The target is bacterial ribosome-binding factor A: METTRQNKISRLLQKELSEIFLLQTKAMPGILISVSAVRISPDMSIARVYLSVFPSEKAEEMVKNINENMKSIRFELGTRVRHQLRIIPELKFFVDDSLDYIEKIDSLLK

The starting binder is a nanobody: QVQLVESGGGMVQPGGSLRLSCAASGFTFDNYQEAWVRRAPGKGPEWVSTIFQVLGPTYYADSVKGRFTISRDNAKNTLYLQMNSLKPEDTALYYCARRTIDFDGDEPRIELYWGQGTQVTVSS

Here is the predicted structure of the unmutated complex.
């Protein structure tokens, strides 16, 4: 159950985290990290961030490393959104391995 | 409410090119990931490409990498697929799809909305 305010914050976080990962991967040729979704808790204490990683075989290692560096990422996020948010949530990062999920859905008419 | 209308399909010889378009309406196009999916005769659906809404990162199936380019024009609410160096195995009904992640509790679930498709036929 997400409010209009939660939806706005999730979109802001998705935008800003996408930019952070773009900058962090500039020196990593052949690596892409995209933010697929952000789910923020109602009290804004935690944001669950789902990441698509290319190549997919590196996804688990990359997301593990990103979680180990969460505080650094959260600090950078805070500098970008400090005029818009009073509370910067803790971040938890998850693999989204579902870009080709379509093959698990047998019907195009669902 | 949600509508996705594909166009630009047709018949082309091997080595040729086509550009598919997908006109979107009934939702805020800029807020969603968009994808191309195809269904070849006698086969199940195959994911082709996805473009993300923020900064436009793009992803491709191995079978089309280097030959196909996905793009979007947010001002026109339109998704594109530029297909070059077409092969007979690219023959398929091509659909555009709106991709979102919805949540069942804390579990993410993929939500897809589909257009009607546009036929691409690659033969001599």
């Amino acid at each position: 159950m997400e409010t209009t305010r939660q939806n706005k914050i999730s979109r802001l976080l998705q935008k800003e985290l996408s930019e952070i990962f773009l900058l962090q991967t500039k020196a990593m040729p052949g690596i892409l990290i995209s933010v697929s979704a952000v789910r923020i808790s109602p009290d804004m204490s935690i944001a669950r961030v789902y990441l698509s990683v290319f190549p997919s075989e590196k996804a688990e290692e990359m997301v593990k490393n990103i979680n180990e560096n969460m505080k650094s990422i959260r600090f950078e996020l805070g500098t970008r959104v400090r005029h818009q948010l009073r509370i910067i949530p803790e971040l938890k990062f998850f693999v989204d391995d579902s870009l080709d999920y379509i093959e698990k859905i047998d019907s195009l008419l669902k | 409410q949600v509508q996705l209308v594909e166009s630009g399909g047709g018949m082309v010889q091997p080595g040729g090119s086509l550009r598919l378009s997908c006109a979107a309406s009934g939702f805020t196009f800029d807020n969603y990931q968009e994808a191309w999916v195809r269904r070849a005769p006698g086969k199940g659906p195959e994911w082709v490409s996805t473009i993300f809404q923020v900064l436009g990162p793009t992803y491709y199936a191995d079978s089309v990498k280097g030959r196909f380019t996905i793009s979007r024009d947010n001002a026109k609410n339109t998704l594109y697929l530029q297909m070059n160096s077409l092969k007979p195995e690219d023959t398929a009904l091509y659909y555009c799809a709106r991709r979102t992640i919805d949540f069942d509790g804390d579990e993410p679930r993929i939500e897809l909305y589909w257009g009607q498709g546009t036929q691409v036929t690659v033969s001599s």

Residues are numbered sequentially along each chain, not by an antibody scheme, and belong to the binder unless marked as the target's. The site spans target strands bearing S34, S36, A37, R39 and Y50, a target helix bearing K15, S18 and L22, and the target's C-terminal loop and helix, from D96 onward. All three CDR loops and part of the framework meet this surface.

Every structure and binding outcome here is computed rather than measured. Each step is compared with the parent, meaning the best design so far.

Problem: What is your best estimate of whether P108H strengthens, weakens or preserves binding?

Solution: It weakens binding, by this prediction. P108 in CDR3 rests against target Y50. The variant cannot be placed reliably, so any contacts the histidine makes are unknown. The starting design remains the parent.

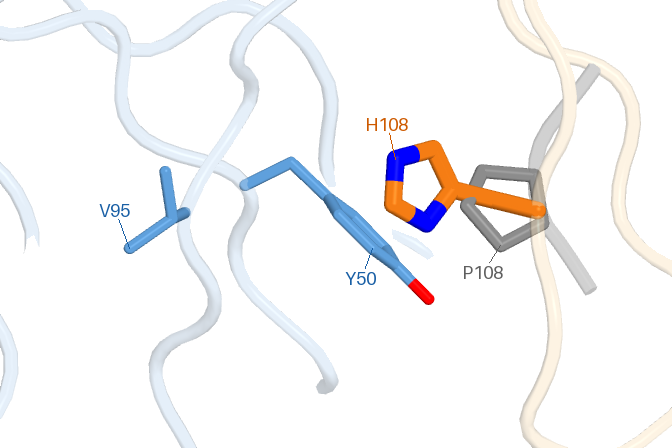
P108H near target Y50 and V95, with the old side chain gray, the new one orange and target residues blue. Each close-up shows one of several predicted models, with close polar atoms joined by dashes; the text goes by what most predictions agree on, which may be fewer bonds.

Problem: Is F103V expected to increase the binder's affinity?

Solution: No, a decrease is expected. F103 in CDR3 lies across target A37, R39 and Y50. No dependable pose emerges, but valine is plausibly too short to cover this strand surface.

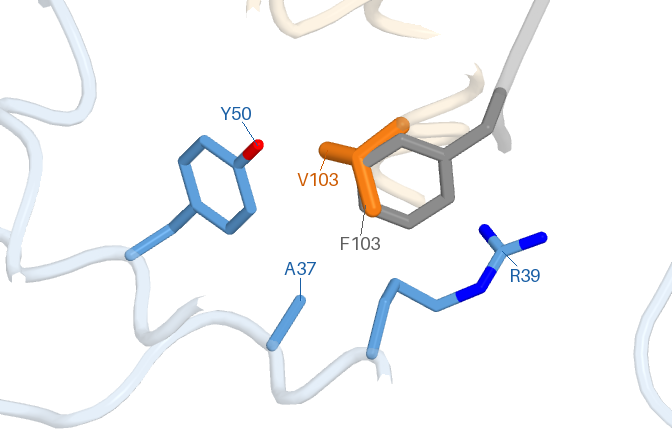
F103V beside target A37, R39 and Y50.

Problem: Could you tell me whether F52I/I101V loses or gains affinity relative to the parent?

Solution: It is predicted to lose affinity. F52 in CDR2 touches target S34, V35, S36 and L99, while I101 in CDR3 meets target S36 and A37. The smaller replacements may pack less fully, though the pose is uncertain and neither change can be blamed alone.

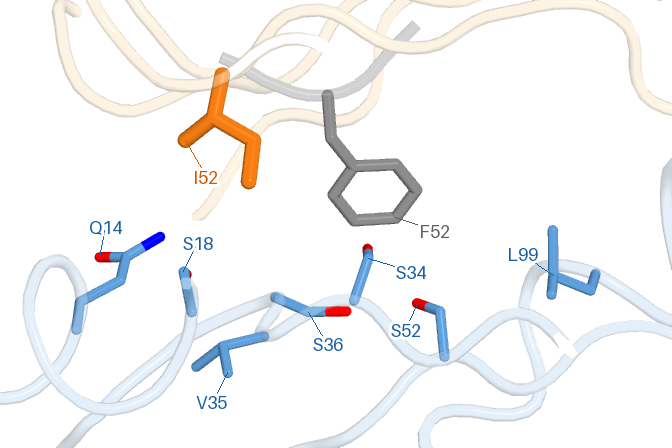
F52I among target S34, V35, S36 and L99.

Problem: Does the R99F variant hold the target more tightly?

Solution: Seemingly not; its modelled grip stays similar. R99 in CDR3 forms a salt bridge with target D96, hydrogen-bonds to target S98 and touches target L99. Phenylalanine gives up the polar bonds and lies against target S98, L99 and I102, while other contacts rearrange. Nonpolar packing may offset the loss. The change is not kept.

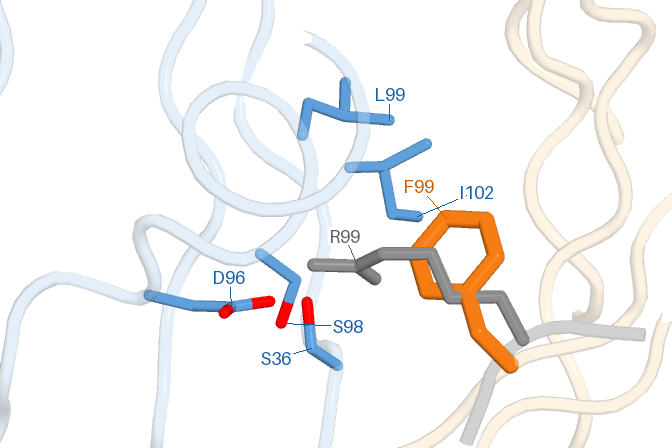
R99F with target D96, S98, L99 and I102.

Problem: Could F103M/D106W cost the binder some of its grip?

Solution: Yes, the predicted grip loosens. CDR3 gives up both the F103 ring and D106, which pairs with the charge of target R39 and touches target R48. Either loss could matter, and the new side chains have no trustworthy placement.

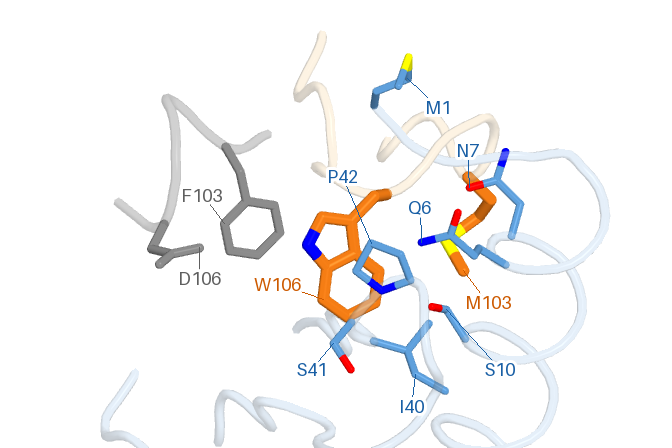
F103M/D106W laid onto the parent's pose, with target Q6, N7, S10 and I40.

Problem: Should I worry that Q53R/I101D might wreck binding?

Solution: Yes, binding is predicted to worsen. Q53 in CDR2 only grazes target Q14, whereas I101 sits on target S36 and A37. Burying a charged aspartate there could be costly, but the pose is unresolved and the arginine may also contribute.

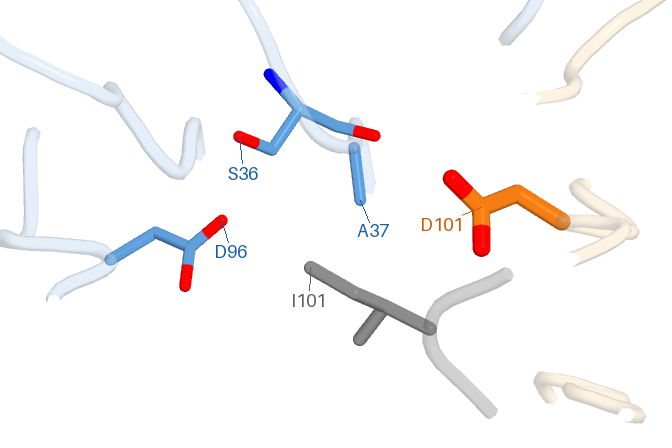
I101D laid onto the parent's pose, near target S36, A37 and D96.

Problem: Would you estimate that Q33F strengthens, weakens or preserves binding?

Solution: It weakens binding, by the computed estimate. Q33 in CDR1 hydrogen-bonds to the backbone of target S36. A phenylalanine side chain cannot do this and needs more room, although without a clear pose the cause stays open.

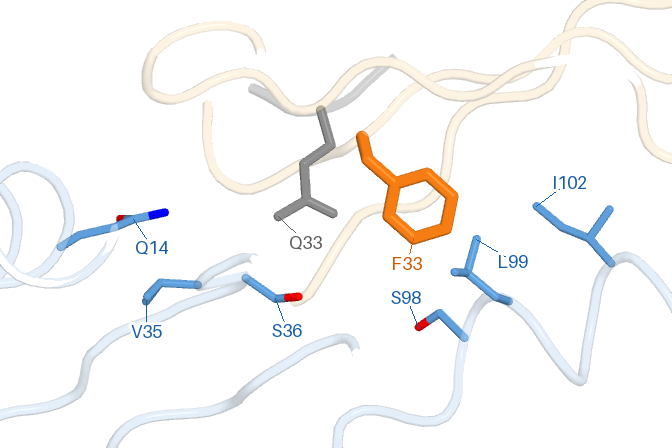
Q33F near target V35, S36 and L99.

Problem: Is P108A expected to raise affinity?

Solution: No, affinity is expected to fall, and no settled pose results. Alanine, like histidine, lacks the proline ring that meets target Y50 and may stiffen CDR3. Apparently neither offers enough in exchange.

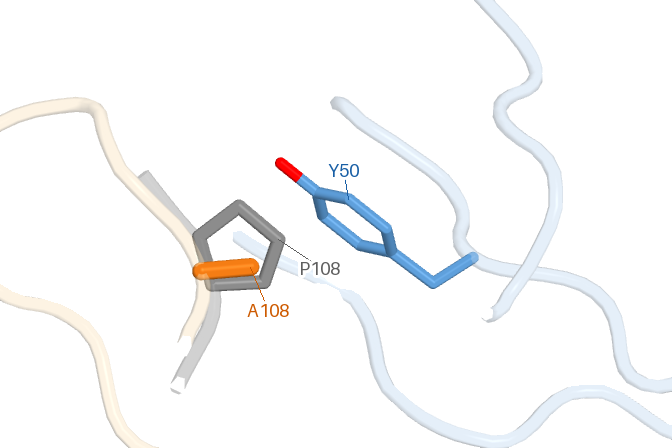
P108A beside target Y50.

Problem: Does L55G lose or gain affinity relative to the parent?

Solution: It loses predicted affinity. L55 in CDR2 leans on E19 and L22 of the target helix. The variant's placement is unsure, but glycine removes a hydrophobic side chain and may make the loop floppier.

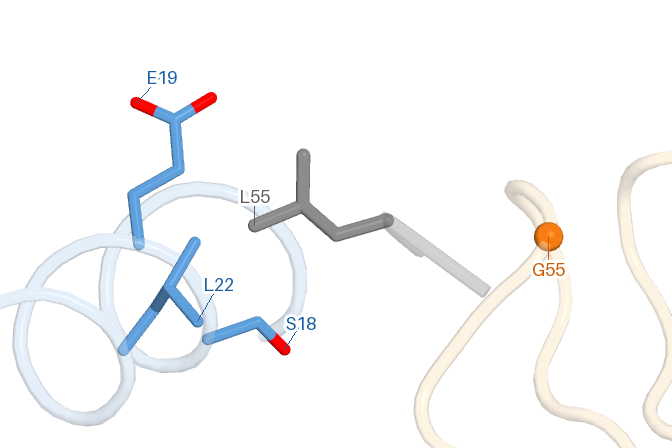
L55G laid onto the parent's pose, with target S18, E19 and L22.

Problem: Does R99N/G105V hold on more tightly?

Solution: Seemingly not; its modelled grip loosens, leaving no reliable pose. Asparagine cannot keep the salt bridge to target D96. Valine may strain CDR3 where the G105 backbone hydrogen-bonds to target R39. The two effects cannot be separated.

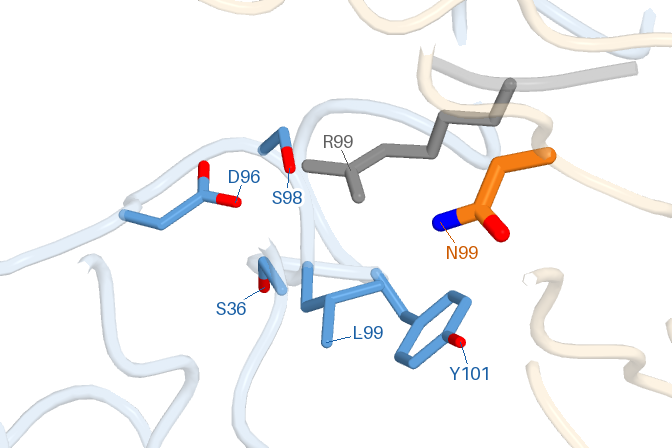
R99N near target D96, S98 and L99.

Problem: Could F103Y cost the binder some grip?

Solution: Yes, the grip is predicted to loosen. Tyrosine adds only a hydroxyl to the ring that covers target A37, R39 and Y50. The patch may disfavor extra length or polarity, though no firm pose confirms this.

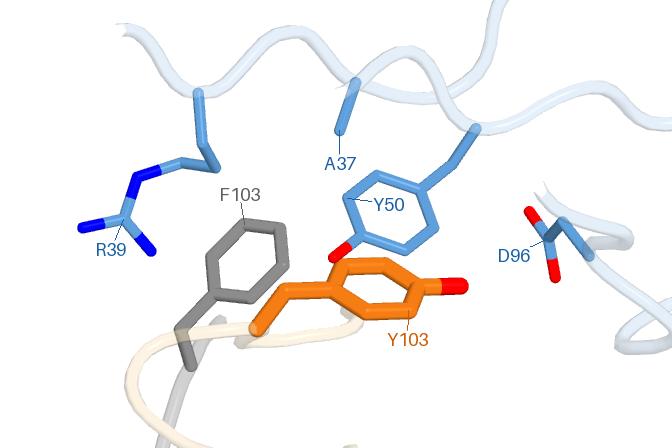
F103Y with target A37, R39, Y50 and D96.

Problem: Should I worry that E34D might wreck binding?

Solution: No, it is predicted to enhance binding greatly, and this variant becomes the parent. Neither acid at this CDR1 position touches the target steadily, but the pose shifts. V54, L55 and R99 gain contact with target Q14, S18 and Y101, respectively. Q33 loses its bond to the target S36 backbone, while W47 and F52 part from target D100 and V35. The shorter side chain may act indirectly through the binder's shape; the contacts alone do not explain the gain.

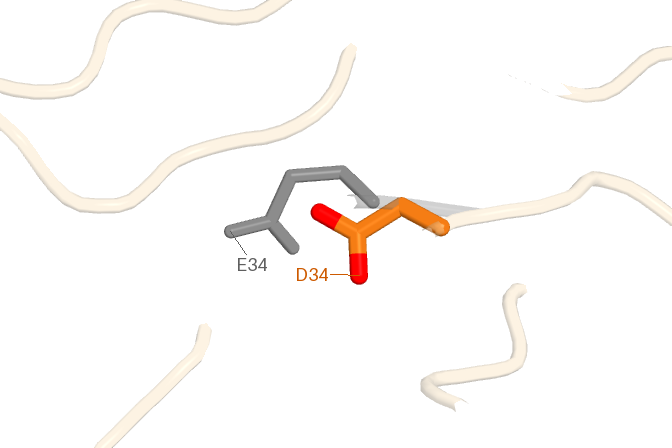
E34D, with no target residue close enough to draw.

Problem: What is your estimate for Y59W/P108R: does it strengthen, weaken or preserve binding?

Solution: It strengthens predicted binding, and both changes join E34D in the parent. In CDR2, the larger W59 keeps tyrosine's contacts with target L32 and F54 and also reaches target G30 and I31. R108 still meets target Y50 and adds a salt bridge to target D96, which may repay the loss of proline. Elsewhere, N31 hydrogen-bonds to target Q14, and F52 and P57 reach target L32. Neither change earns sole credit.

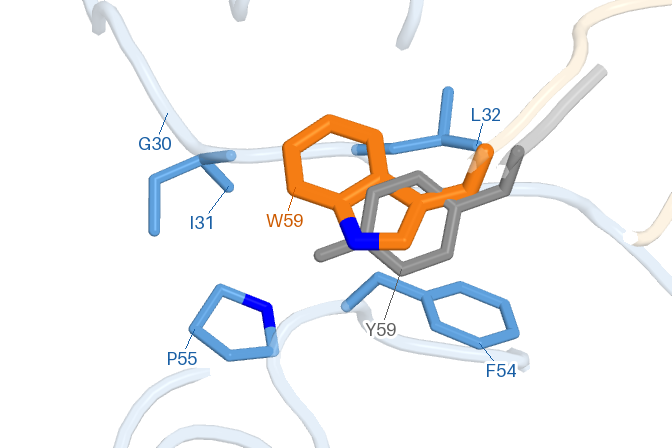
Y59W among target G30, I31, L32, F54 and P55.

Problem: Is F103E expected to increase affinity?

Solution: No, a large decrease is expected. Glutamate might seem a partner for target R39, but no credible pose supports that pairing. The ring's packing across target A37, R39 and Y50 probably matters more.

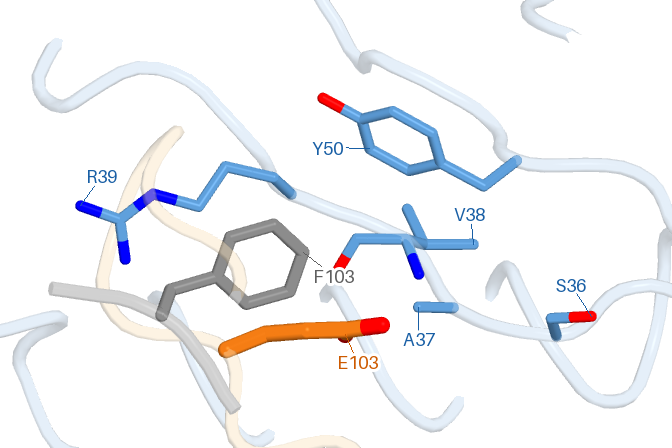
F103E laid onto the parent's pose, with target A37, R39 and Y50.

Problem: Can you tell me whether F103D loses or gains affinity?

Solution: It is predicted to lose a great deal, again without a secure pose. Aspartate is charged and shorter still, so it presumably cannot replace the broad nonpolar face that phenylalanine presents to the target strands.

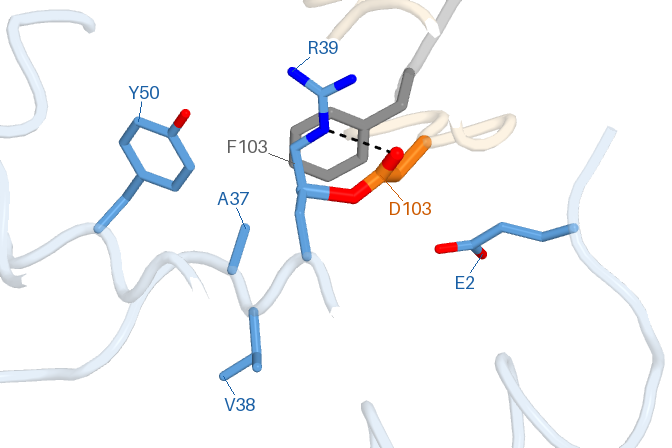
F103D near target A37, V38, R39 and Y50.

Problem: Does I110E hold the target more tightly?

Solution: Seemingly not; its computed grip loosens sharply. In this parent, I110 in CDR3 only brushes target D96 and D100. Glutamate puts a negative charge near target D96, and R99 loses its salt bridge to target D100 and its bond to the target D97 backbone. Repulsion probably disrupts this network, outweighing a new hydrogen bond from T50 to target Y101.

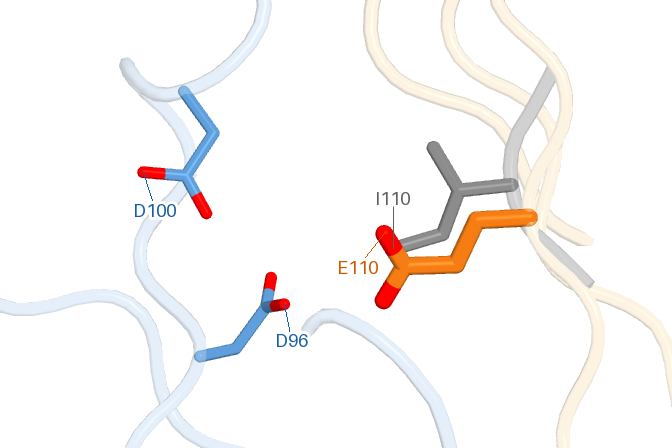
I110E beside target D96 and D100.

Problem: Could D30A/R99N cost the binder some of its grip?

Solution: Yes, the predicted grip loosens greatly, and the pose becomes uncertain. D30 in CDR1 scarcely meets target R11. R99, however, now forms salt bridges with target D96 and D100, bonds to the target D97 backbone and rests on target S98 and Y101. Losing arginine is the likelier cause, though this step does not isolate it.

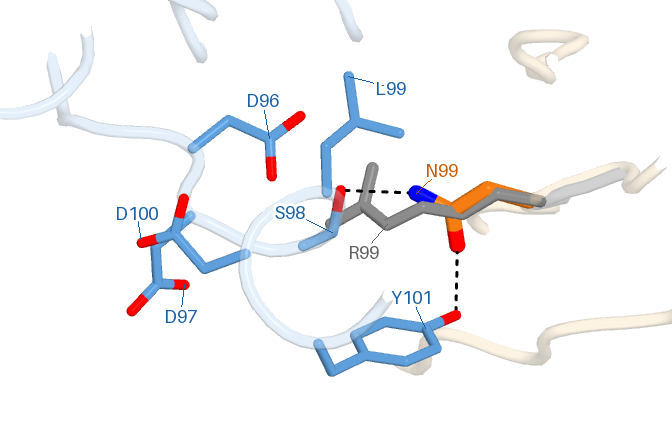
R99N with target D96, D97, S98, D100 and Y101.

Problem: Should I worry that R108G might wreck binding?

Solution: Yes, binding is predicted to worsen severely. No reliable pose is found, but glycine has no side chain to lie on target Y50 or pair with target D96, and it may also loosen CDR3.

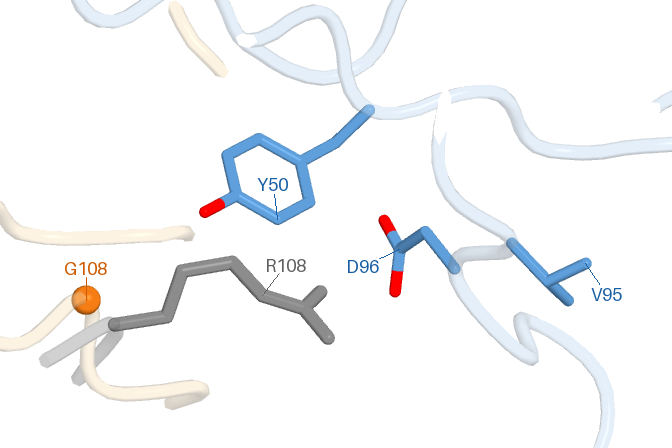
R108G near target Y50, V95 and D96.

Problem: Would you estimate that N31F strengthens, weakens or preserves binding?

Solution: It greatly strengthens predicted binding and is kept. N31 in CDR1 hydrogen-bonds to target Q14, whereas phenylalanine lies against target S10, R11, Q14, A37 and V38. The ring plausibly fills space between helix and strand. Q53 now bonds to target Q14, V37 reaches target Y101, and V54 replaces L55 against target S18. A hydrogen bond from Q33 to target S36, present in the parent, is lost.

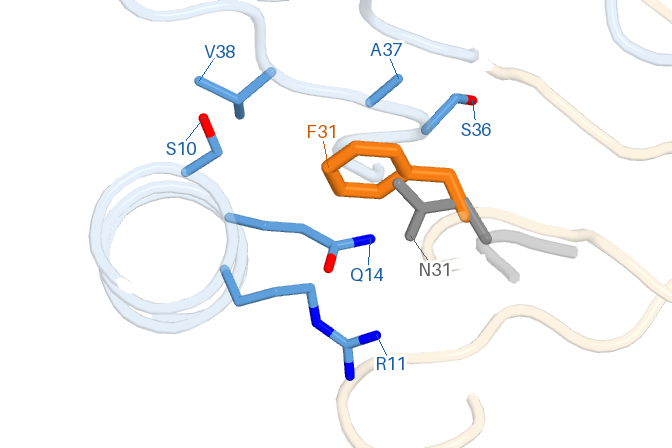
N31F among target S10, R11, Q14, A37 and V38.

The best design overall carries N31F/E34D/Y59W/P108R and is predicted to bind far better than the start, with a confidently modelled interface: QVQLVESGGGMVQPGGSLRLSCAASGFTFDFYQDAWVRRAPGKGPEWVSTIFQVLGPTWYADSVKGRFTISRDNAKNTLYLQMNSLKPEDTALYYCARRTIDFDGDERRIELYWGQGTQVTVSS

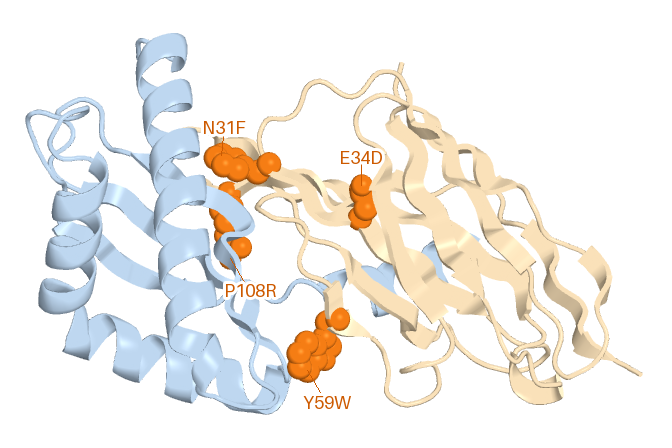
The final complex, with the target pale blue, the binder pale orange and side chains that differ from the start as orange spheres.

Against this target, the predictions favor aromatic side chains on and beside the strands: F31 between target Q14 and A37, and F103 across target A37, R39 and Y50. F52 and W59 cover target L32 and F54, though neither position is changed alone. Hydrophobic L55 suits the helix around target L22, while framework V37, P45, W47 and W114 line the target's C-terminal stretch.

The acidic patch at target D96 and D100 appears to want positive partners, supplied by R99 and R108 in the final pose, although phenylalanine serves about equally at 99 in the starting design. Aspartate is favored over glutamate at 34 despite making no steady contact.

The predictions argue against smaller, more polar or acidic residues at 103, glutamate at 110, phenylalanine at 33, glycine at 55, and histidine, alanine or glycine at 108.